Antibody variants against yeast EGO2

The surface this antibody covered on EGO2, a protein from Saccharomyces cerevisiae, was mostly a face of beta strands. Hydrophobic and aromatic side chains formed a patch there, bordered by the polar N-terminal stretch and a short helix. The binder was an antibody Fv, with one heavy and one light variable domain. Every structure and every effect on binding described here came from computation, and none was measured.

Target: MEAEKQSDIKGTIAFDTHGNVIESTGVGSQRIEDIGDLSKVTLDAEGFAQVQGDSLLVHLYKRNDITLAVYTSAQ

Starting design: VH: QVQLVQSGAEVKKPGSSVKVSCKASGYTFDIDVASWVRQAPGQGLEYLGIIFPELNIRNYNEKFKGRVTITADKSTSTAYMELSSLRSEDTAVYYCAREFIGQFSKGDGMGVWGQGTMVTVSS VL: DVVMTQSPLSLPVTLGQPASISCRSSQSLLADDGNNDLYWFQQRPGQSPRRLIYEASNRASGVPDRFSGSGSGTDFTLKISRVEAEDVGVYYCMQPIDDPMTFGQGTKLEIK

The two are predicted to dock like this:
Amino acid sequence: MEAEKQSDIKGTIAFDTHGNVIESTGVGSQRIEDIGDLSKVTLDAEGFAQVQGDSLLVHLYKRNDITLAVYTSAQ
Amino acid sequence: QVQLVQSGAEVKKPGSSVKVSCKASGYTFDIDVASWVRQAPGQGLEYLGIIFPELNIRNYNEKFKGRVTITADKSTSTAYMELSSLRSEDTAVYYCAREFIGQFSKGDGMGVWGQGTMVTVSS
Amino acid sequence: DVVMTQSPLSLPVTLGQPASISCRSSQSLLADDGNNDLYWFQQRPGQSPRRLIYEASNRASGVPDRFSGSGSGTDFTLKISRVEAEDVGVYYCMQPIDDPMTFGQGTKLEIK
């Protein structure tokens, strides 16, 4: 009965510590330039951060030297 | 080598719900992405939804909005899909397909598939 | 939704002969880095799908080199240079864009 909260996922980028693209999908494939700025974002102790853009919210997660950015619609 | 094992076949009545599990074994500590896809008898593949367990982000195919719930238990490496208000047209094989993103997994969208779970909805 | 259109839907082939399957998307799948968000899957009879090709032209691990993918933008092709008996099954193209992820109708490859 409980509806799970969902996000309008627009795309993804996964990249390594050197900024090399591991994969990208959707809008992430058109925003590869964001890696420079995203790699500088301060992550919390568990490896998470959020970055608010104009129309997009970027969810960051880092593990084992890989960063995943998931682009969603801004709330 | 990562393997995905899904829960067993189910026979359900219209109006009920089904919850299918998908357990991963043998994988490393890479970033996990889980998708669910179904296939009605003699038909093609149809996307249900996706979850990024580490980020707790999920999205559902709008066709199933309100009837699909996708969750994950990170401690057991298990993803779940629940479909409610079942109808006869929901009779299908339900697949989980997962991606494990790491330094060796380039371009691996839906790279590992479970064996499928047959769900039969009949009155 | 991004519509993925495959042709042919049924493909009878003589063993040892080439096979070609077309996939067209309703919008461009081309990324800024030159890759395409296009995947090919094989489903043998009674089995789960398996990934053959990622990013339009890259063979997944363990896929024989008789399989190749090509194309860009909206038009893509999967080729099998010499069809073998184990290639019987249904082939799907797929795009992973979030609105929603969509598959082609499938192409059933059979040995005639």

Numbering runs sequentially along each chain and follows no antibody scheme. Binder residues are marked heavy or light, and all others belong to the target.

At the start, heavy Ile31, heavy Phe52, heavy Leu55 and heavy Ile57 covered the patch around the target's Tyr61, Leu68 and Val70. Heavy Arg58 lay along the N-terminal stretch, heavy CDR3 sat near Glu23, and the light chain met the segment from Thr25 to Gly26 and the helix beyond it. Each mutant was made from the working design, meaning the best design so far, and compared with it.

The first mutant combined heavy Gly102 to Val, heavy Met110 to Leu and light Asp98 to Ser, and predicted binding was greatly reduced. Beforehand, the glycine had grazed Ile22 and Ile66, the aspartate had rested on Ile9, and the methionine had made no lasting contact. The mutant could not be placed reliably on the target, so its contacts offered no explanation.

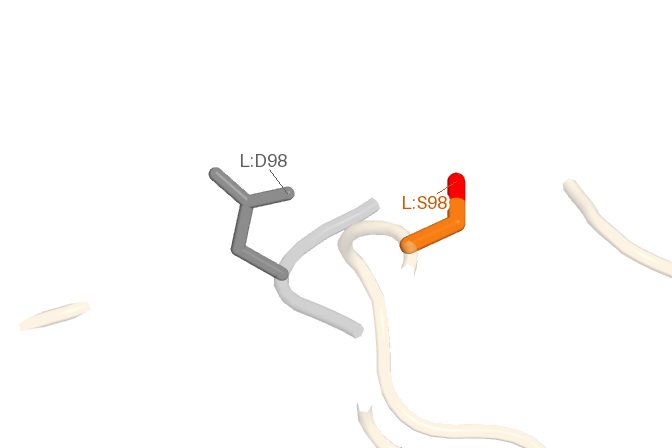
Light Asp98 to Ser, with the old binder laid onto the new pose, the old side chain gray and the new one orange; target residues, otherwise blue, are too distant to be drawn. In every panel, a dashed line is a polar contact in that particular model; the discussion ignores those that don't recur across predictions.

Heavy Gln103 to Ser was expected to reduce affinity. The glutamine had leaned against Ile66, whereas the serine found no consistent partner, probably because it was too short to reach. The backbone of heavy Phe29 also lost its hydrogen bonds to Arg63 and Asn64.

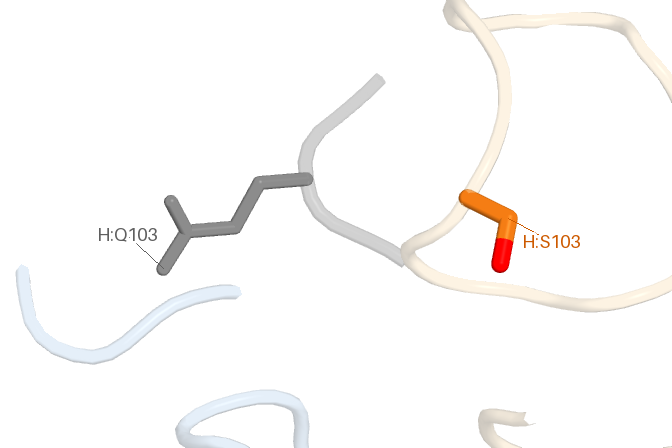
Heavy Gln103 to Ser, with the old binder laid onto the new pose and no target residue near enough to draw.

With heavy Gly107 to His, predicted binding was essentially unchanged. The histidine formed a hydrogen bond to the backbone of Ile22, a residue the glycine had only brushed. Meanwhile heavy Ile31 came away from Ile66 and heavy Ile101 from Glu23, which may have cancelled any gain.

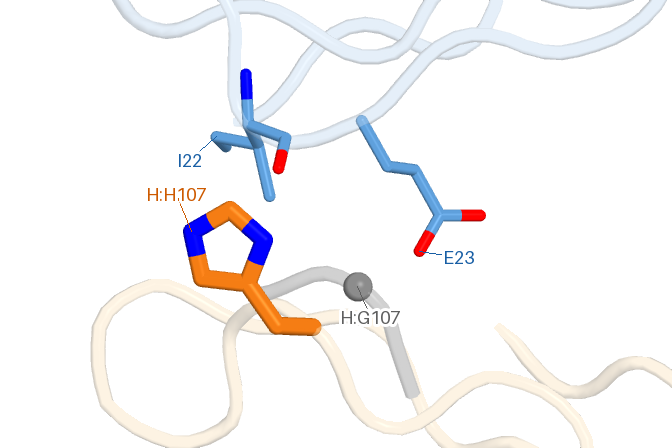
Heavy Gly107 to His beside the target's Ile22 and Glu23.

Heavy Leu55 to Phe, heavy Lys106 to Met and light Asp32 to Gln were together expected to hurt badly. The leucine had been nestled among Phe48, His59, Tyr61, Leu68 and Val70, the lysine had skimmed Ile22, and the aspartate had met Ser29 and Gln30. No trustworthy bound arrangement emerged. A rigid phenyl ring may have been too bulky for the leucine's niche, although that swap was not tested alone.

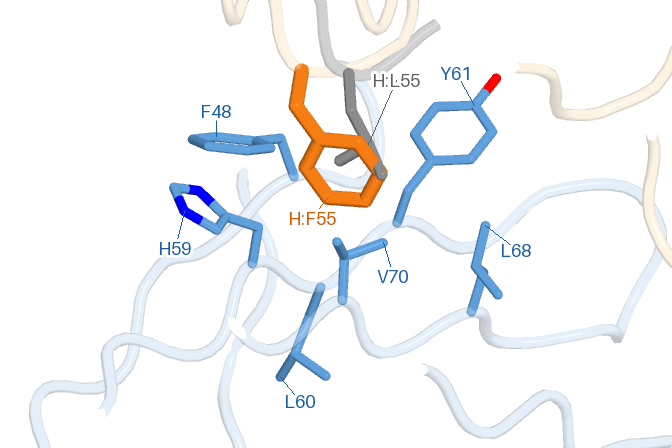
Heavy Leu55 to Phe among the target's Phe48, His59, Tyr61, Leu68 and Val70.

The next mutant carried heavy Arg58 to Glu, heavy Glu99 to Arg, heavy Asp108 to Tyr and light Asp98 to Phe, and its predicted binding was reduced. Heavy Arg99 turned a like-charge pairing with Glu23 into a salt bridge, and the tyrosine settled against Glu23 and Thr25. However, heavy Glu58 lost the old arginine's packing along Glu4, Lys5 and Gln6, and the phenylalanine did not keep the contact with Ile9. Losses along the N-terminal stretch may have outweighed the better charge match.

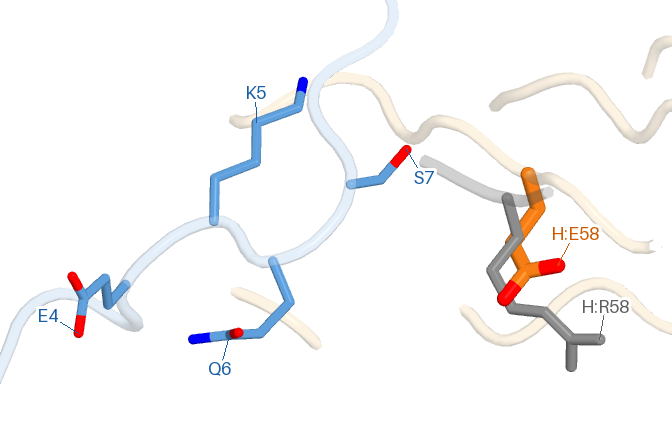
Heavy Arg58 to Glu alongside the target's Glu4, Lys5, Gln6 and Ser7.

A mutant with heavy Phe52 to Tyr, heavy Gln103 to Ser, light Asp37 to Leu and light Pro96 to Ser was expected to enhance affinity, and it became the working design. Light Ser96 made a backbone-to-backbone hydrogen bond with Gly26, perhaps because removing the proline ring freed the loop. The tyrosine kept Ile9, Thr12 and Leu68 but let go of Val70, and the leucine gave up the aspartate's hydrogen bonds to Gly26 and Ser29. No single swap could be credited. Heavy Ser103, unfavorable alone, may simply have been carried by the others.

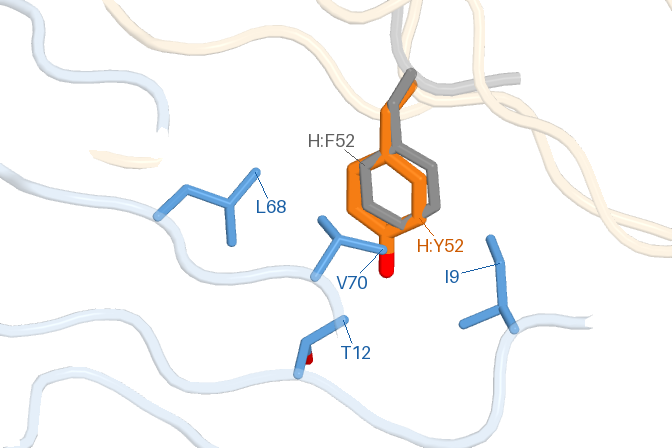
Heavy Phe52 to Tyr with the target's Ile9, Thr12, Leu68 and Val70.

After heavy Asp108 to Ser, heavy Gly109 to Leu and light Asp32 to Ser, predicted binding was improved, and all three swaps were kept. Heavy Leu109 hydrogen-bonded through its backbone to Glu23, where the glycine had had no stable contact. Light Ser32 retained the backbone pairing with Ser29, added a side-chain bond to that backbone, and removed a negative charge from beside Glu33. Shedding carboxylates near acidic target residues plausibly contributed.

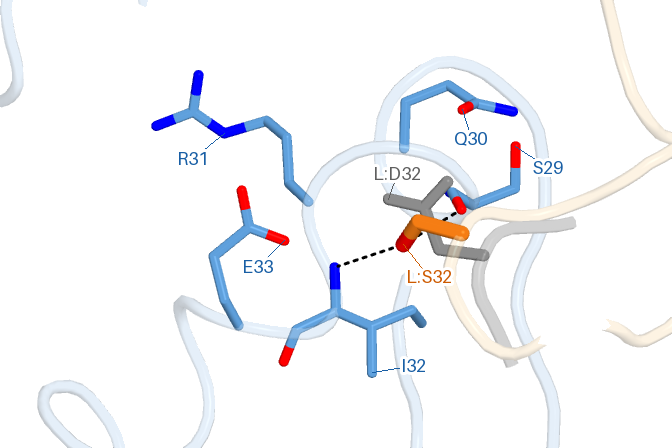
Light Asp32 to Ser against the target's helix from Ser29 to Glu33.

Heavy Asn59 to Gln, heavy Glu99 to His, light Ser32 to Leu and light Asp98 to Gln left predicted binding about where it was. Both glutamines reproduced their predecessors' contacts. The histidine hydrogen-bonded to Glu23, and the leucine exchanged the serine's side-chain bond for packing against Glu33. Heavy Leu109 lost its own bond to Glu23, so the changes may have amounted to an even trade.

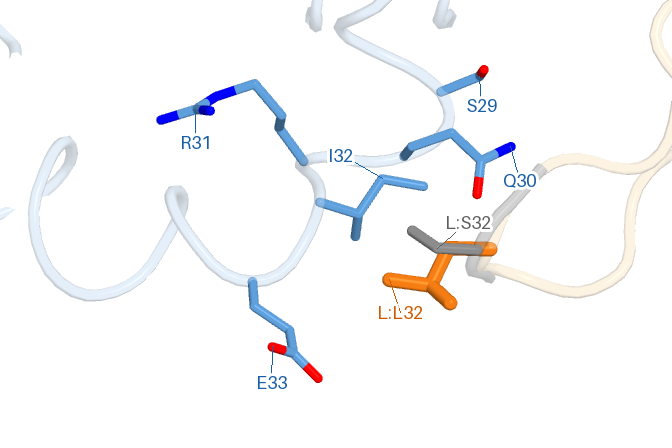
Light Ser32 to Leu with the target's Ser29, Gln30 and Glu33.

On its own, heavy Ile57 to Leu was expected to help, and it joined the working design. The side chain stayed on His59 and Val70 but touched Ser7 in place of Ile9. Nearby, heavy Arg58 gained a backbone hydrogen bond to Ser7 and heavy Tyr60 bonded to the backbone of Glu4, while heavy Leu55 exchanged Phe48 and Leu68 for His59. Leucine is isoleucine's size but branches farther from the backbone, and that shape may have let the N-terminal stretch sit more snugly.

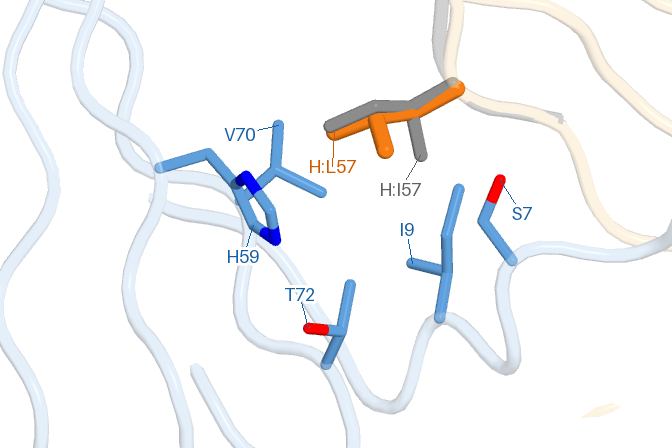
Heavy Ile57 to Leu among the target's Ser7, Ile9, His59 and Val70.

Combining heavy Glu99 to Gln, heavy Leu109 to Ile, light Ser96 to Thr and light Ile97 to Leu made no appreciable difference to predicted affinity. The glutamine hydrogen-bonded to Glu23, while heavy Ile109 packed there instead of bonding. Both new light residues paired with the backbone of Gly26. Once again, a mutant that relieved the like-charge pairing at Glu23 failed to pull ahead.

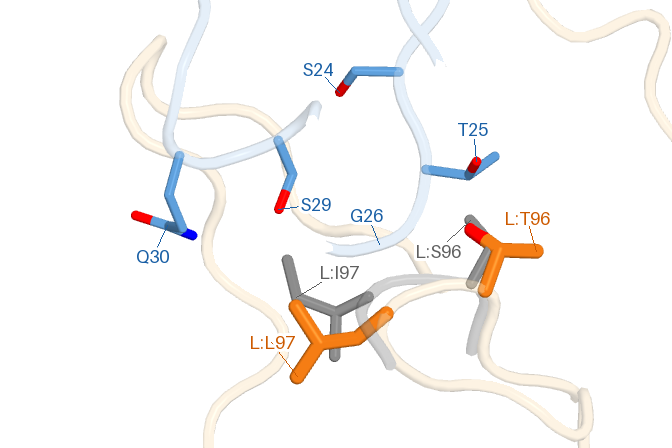
Light Ser96 to Thr and light Ile97 to Leu near the target's Thr25, Gly26, Ser29 and Gln30.

Light Met101 to Phe was expected neither to help nor to hurt. The ring reached Thr25, whereas the methionine had had no regular partner. A small, partly polar threonine probably offered too little hydrophobic surface to matter.

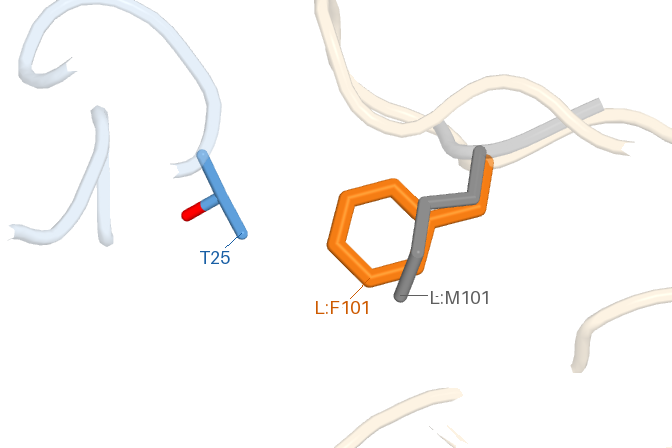
Light Met101 to Phe next to the target's Thr25.

For heavy Phe29 to Ser, predicted binding was effectively unchanged. The backbone hydrogen bonds to Arg63 and Asn64 survived, and the serine added a side-chain bond to Asn64. This position seemed to act through its main chain, which would explain why the ring was dispensable.

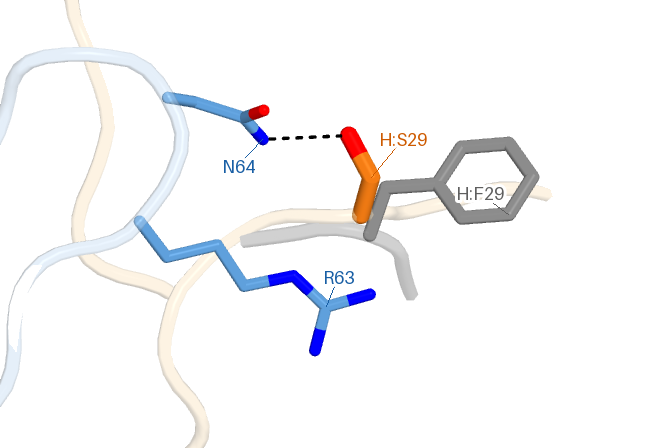
Heavy Phe29 to Ser with the target's Arg63 and Asn64.

Light Ala31 to Ser had little effect on expected affinity. Either small side chain rested on Ser29, and the added hydroxyl found no hydrogen-bonding partner on the target. Heavy CDR3 picked up contacts with Ile22, with no evident benefit.

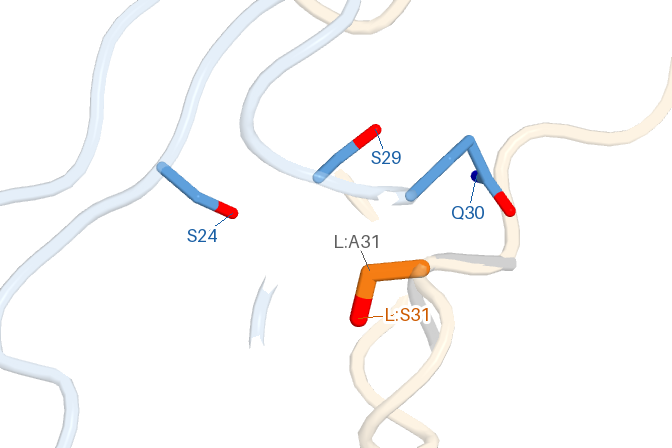
Light Ala31 to Ser near the target's Ser24, Ser29 and Gln30.

Swapping heavy Ile31 to Gln was expected to hurt. The isoleucine had fitted among Tyr61, Arg63, Ile66 and Leu68. The glutamine bonded to the backbones of Tyr61 and Ile66 but no longer packed against Arg63 or Ile66, and heavy Arg58 and heavy Tyr60 lost contacts along the N-terminal stretch. A polar amide must shed water to enter such a site, and its new bonds probably did not repay that cost.

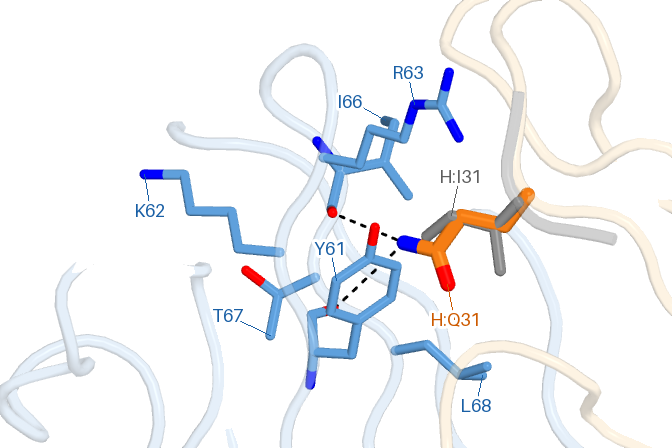
Heavy Ile31 to Gln among the target's Tyr61, Arg63, Ile66 and Leu68.

With light Ser32 to Asn, predicted binding held steady. The asparagine preserved the backbone pairing with Ser29, touched Ile32, and hydrogen-bonded to Glu33 and the backbone of Gln30. Together with the earlier leucine, this suggested room for several uncharged side chains here.

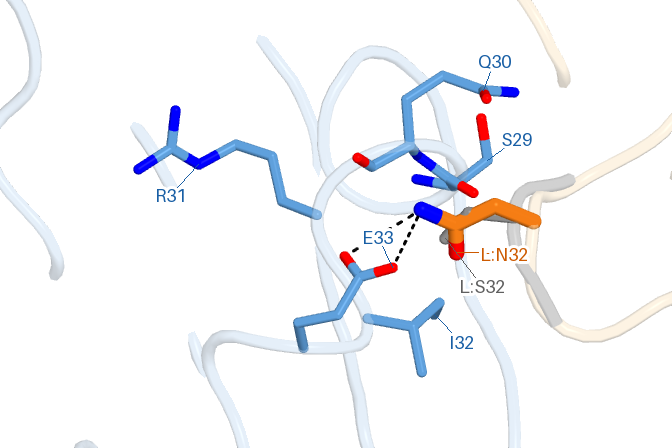
Light Ser32 to Asn with the target's Ser29, Gln30, Ile32 and Glu33.

Heavy Ile31 to Val, heavy Leu55 to Ile and heavy Arg58 to Met were jointly expected to reduce affinity. The smaller valine held only Ile66, losing Tyr61, Arg63 and Leu68. Heavy Ile55 traded His59 for Phe48, and the methionine kept the backbone bonds to Ser7 but lost Ala3 and Glu4. Thinner packing on the patch or a looser hold on the N-terminal stretch could each have been responsible.

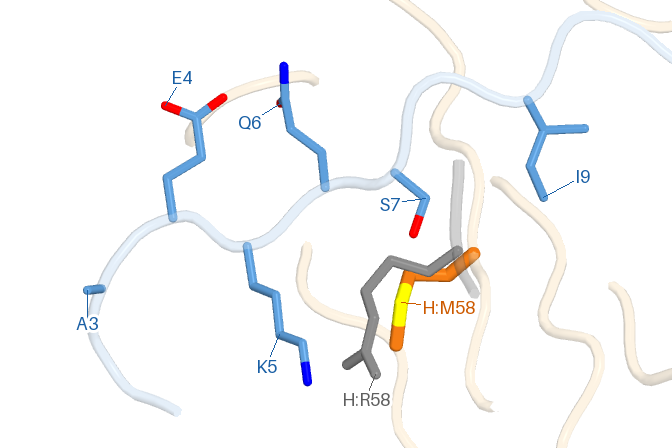
Heavy Arg58 to Met alongside the target's Ala3, Glu4, Lys5 and Ser7.

Another mutant brought together heavy Phe100 to Glu, heavy Gly102 to Val, heavy Lys106 to Ser and heavy Leu109 to Pro, and predicted binding was slightly reduced. The glutamate, like the phenylalanine, stayed clear of the target, and the valine gained packing against Ile22. The serine lost the lysine's bond to the backbone of Val21, and proline, which lacks a backbone amide hydrogen, lost the bond to Glu23. Those losses may account for the dip, whose small size suggested that heavy Val102 was not always as disruptive as the first mutant might imply.

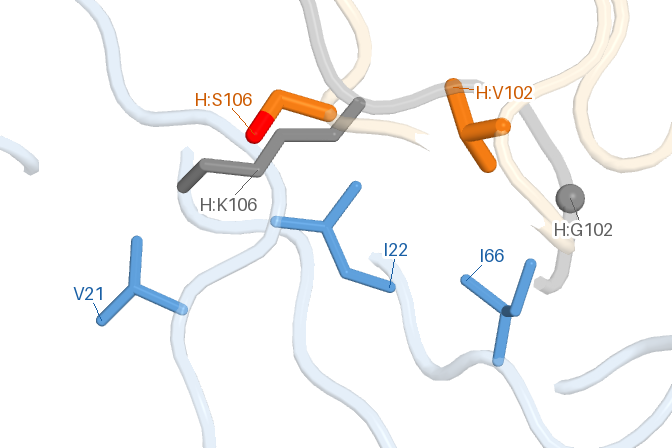
Heavy Gly102 to Val and heavy Lys106 to Ser near the target's Val21, Ile22 and Ile66.

Heavy Phe29 to Asp, heavy Gly102 to Ser, heavy Met110 to Leu and light Met101 to Tyr were expected to leave affinity much the same. The aspartate kept the backbone bonds while adding a salt bridge to Arg63 and a hydrogen bond to Asn64. The other new residues made glancing contact at most. Competition from water may have limited the value of the added polar contacts.

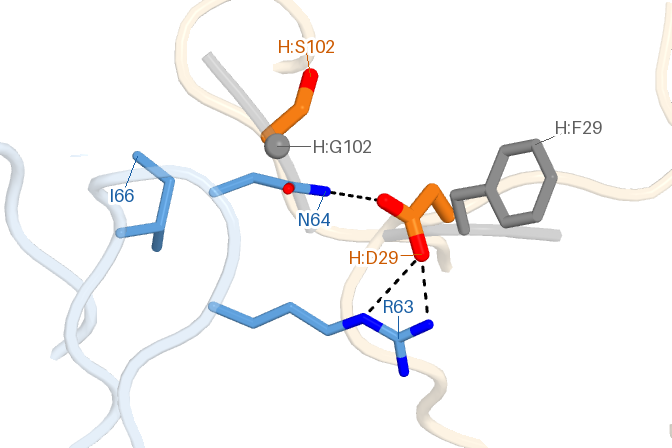
Heavy Phe29 to Asp and heavy Gly102 to Ser with the target's Arg63, Asn64 and Ile66.

With heavy Tyr52 to Thr, heavy Ile101 to Tyr, heavy Lys106 to Val and light Ala31 to Asn, predicted binding was sharply reduced. The threonine reached Leu68 but not Ile9 or Thr12, and the valine lost the bond to Val21. Heavy Tyr101 spread from Ala14 onto Ile22 and Glu23, and the asparagine bonded to Ser24. Removing an aromatic ring from the hydrophobic patch was a likely cause, though the other swaps could not be excluded.

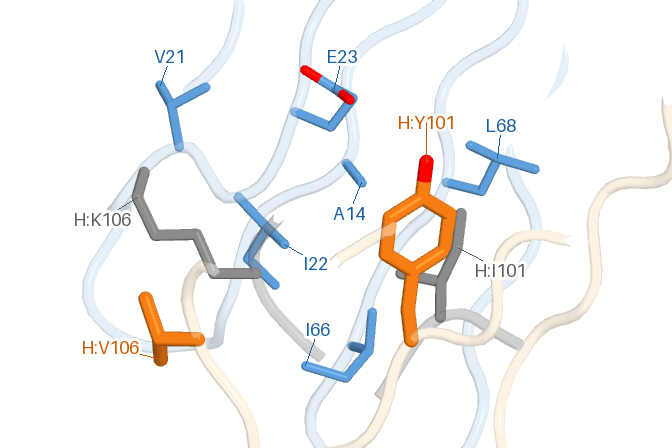
Heavy Ile101 to Tyr and heavy Lys106 to Val near the target's Ala14, Val21, Ile22 and Glu23.

The best design overall was the working design as it stood after heavy Ile57 to Leu. It also carried heavy Phe52 to Tyr, heavy Gln103 to Ser, heavy Asp108 to Ser, heavy Gly109 to Leu, light Asp32 to Ser, light Asp37 to Leu and light Pro96 to Ser. Its predicted binding was greatly improved over the start, and its interface was modelled with confidence.

Best design: VH: QVQLVQSGAEVKKPGSSVKVSCKASGYTFDIDVASWVRQAPGQGLEYLGIIYPELNLRNYNEKFKGRVTITADKSTSTAYMELSSLRSEDTAVYYCAREFIGSFSKGSLMGVWGQGTMVTVSS VL: DVVMTQSPLSLPVTLGQPASISCRSSQSLLASDGNNLLYWFQQRPGQSPRRLIYEASNRASGVPDRFSGSGSGTDFTLKISRVEAEDVGVYYCMQSIDDPMTFGQGTKLEIK

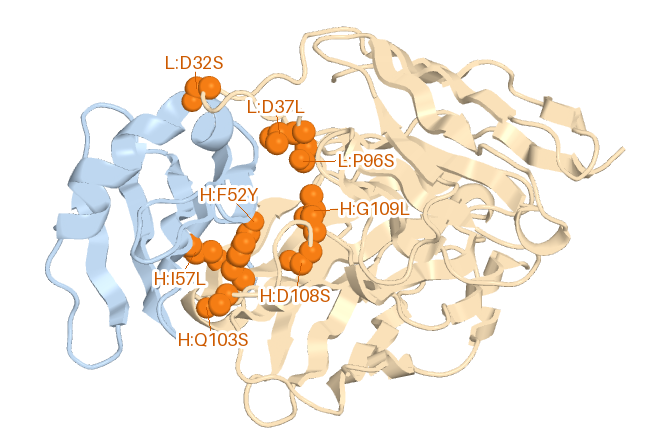
The whole final complex, with the target pale blue, the binder pale orange and the side chains that differ from the start as orange spheres.

On this target, the predictions favored well-fitted hydrophobic side chains over the strands: isoleucine at heavy 31, an aromatic ring at heavy 52, and leucines at heavy 55 and 57. Single swaps supported the choices at heavy 31 and 57, while the others rested on combined mutants. Along the N-terminal stretch, the favored designs kept arginine at heavy 58, with heavy Asn59 and heavy Tyr60 adding hydrogen bonds.

Elsewhere, the predictions favored preserving backbone hydrogen bonds, from heavy 29 to Arg63 and Asn64, heavy 109 to Glu23, light 32 to Ser29 and light 96 to Gly26. Side chains had more freedom there, with serine or asparagine suiting light 32, serine or threonine light 96, and leucine or isoleucine heavy 109. The changes to avoid, as far as these mutants could show, were a polar or smaller residue at heavy 31, a small one at heavy 52, a bulky ring at heavy 55, and the loss of heavy Arg58. Extra hydrogen bonds or salt bridges around the edge were seldom enough to improve predicted binding.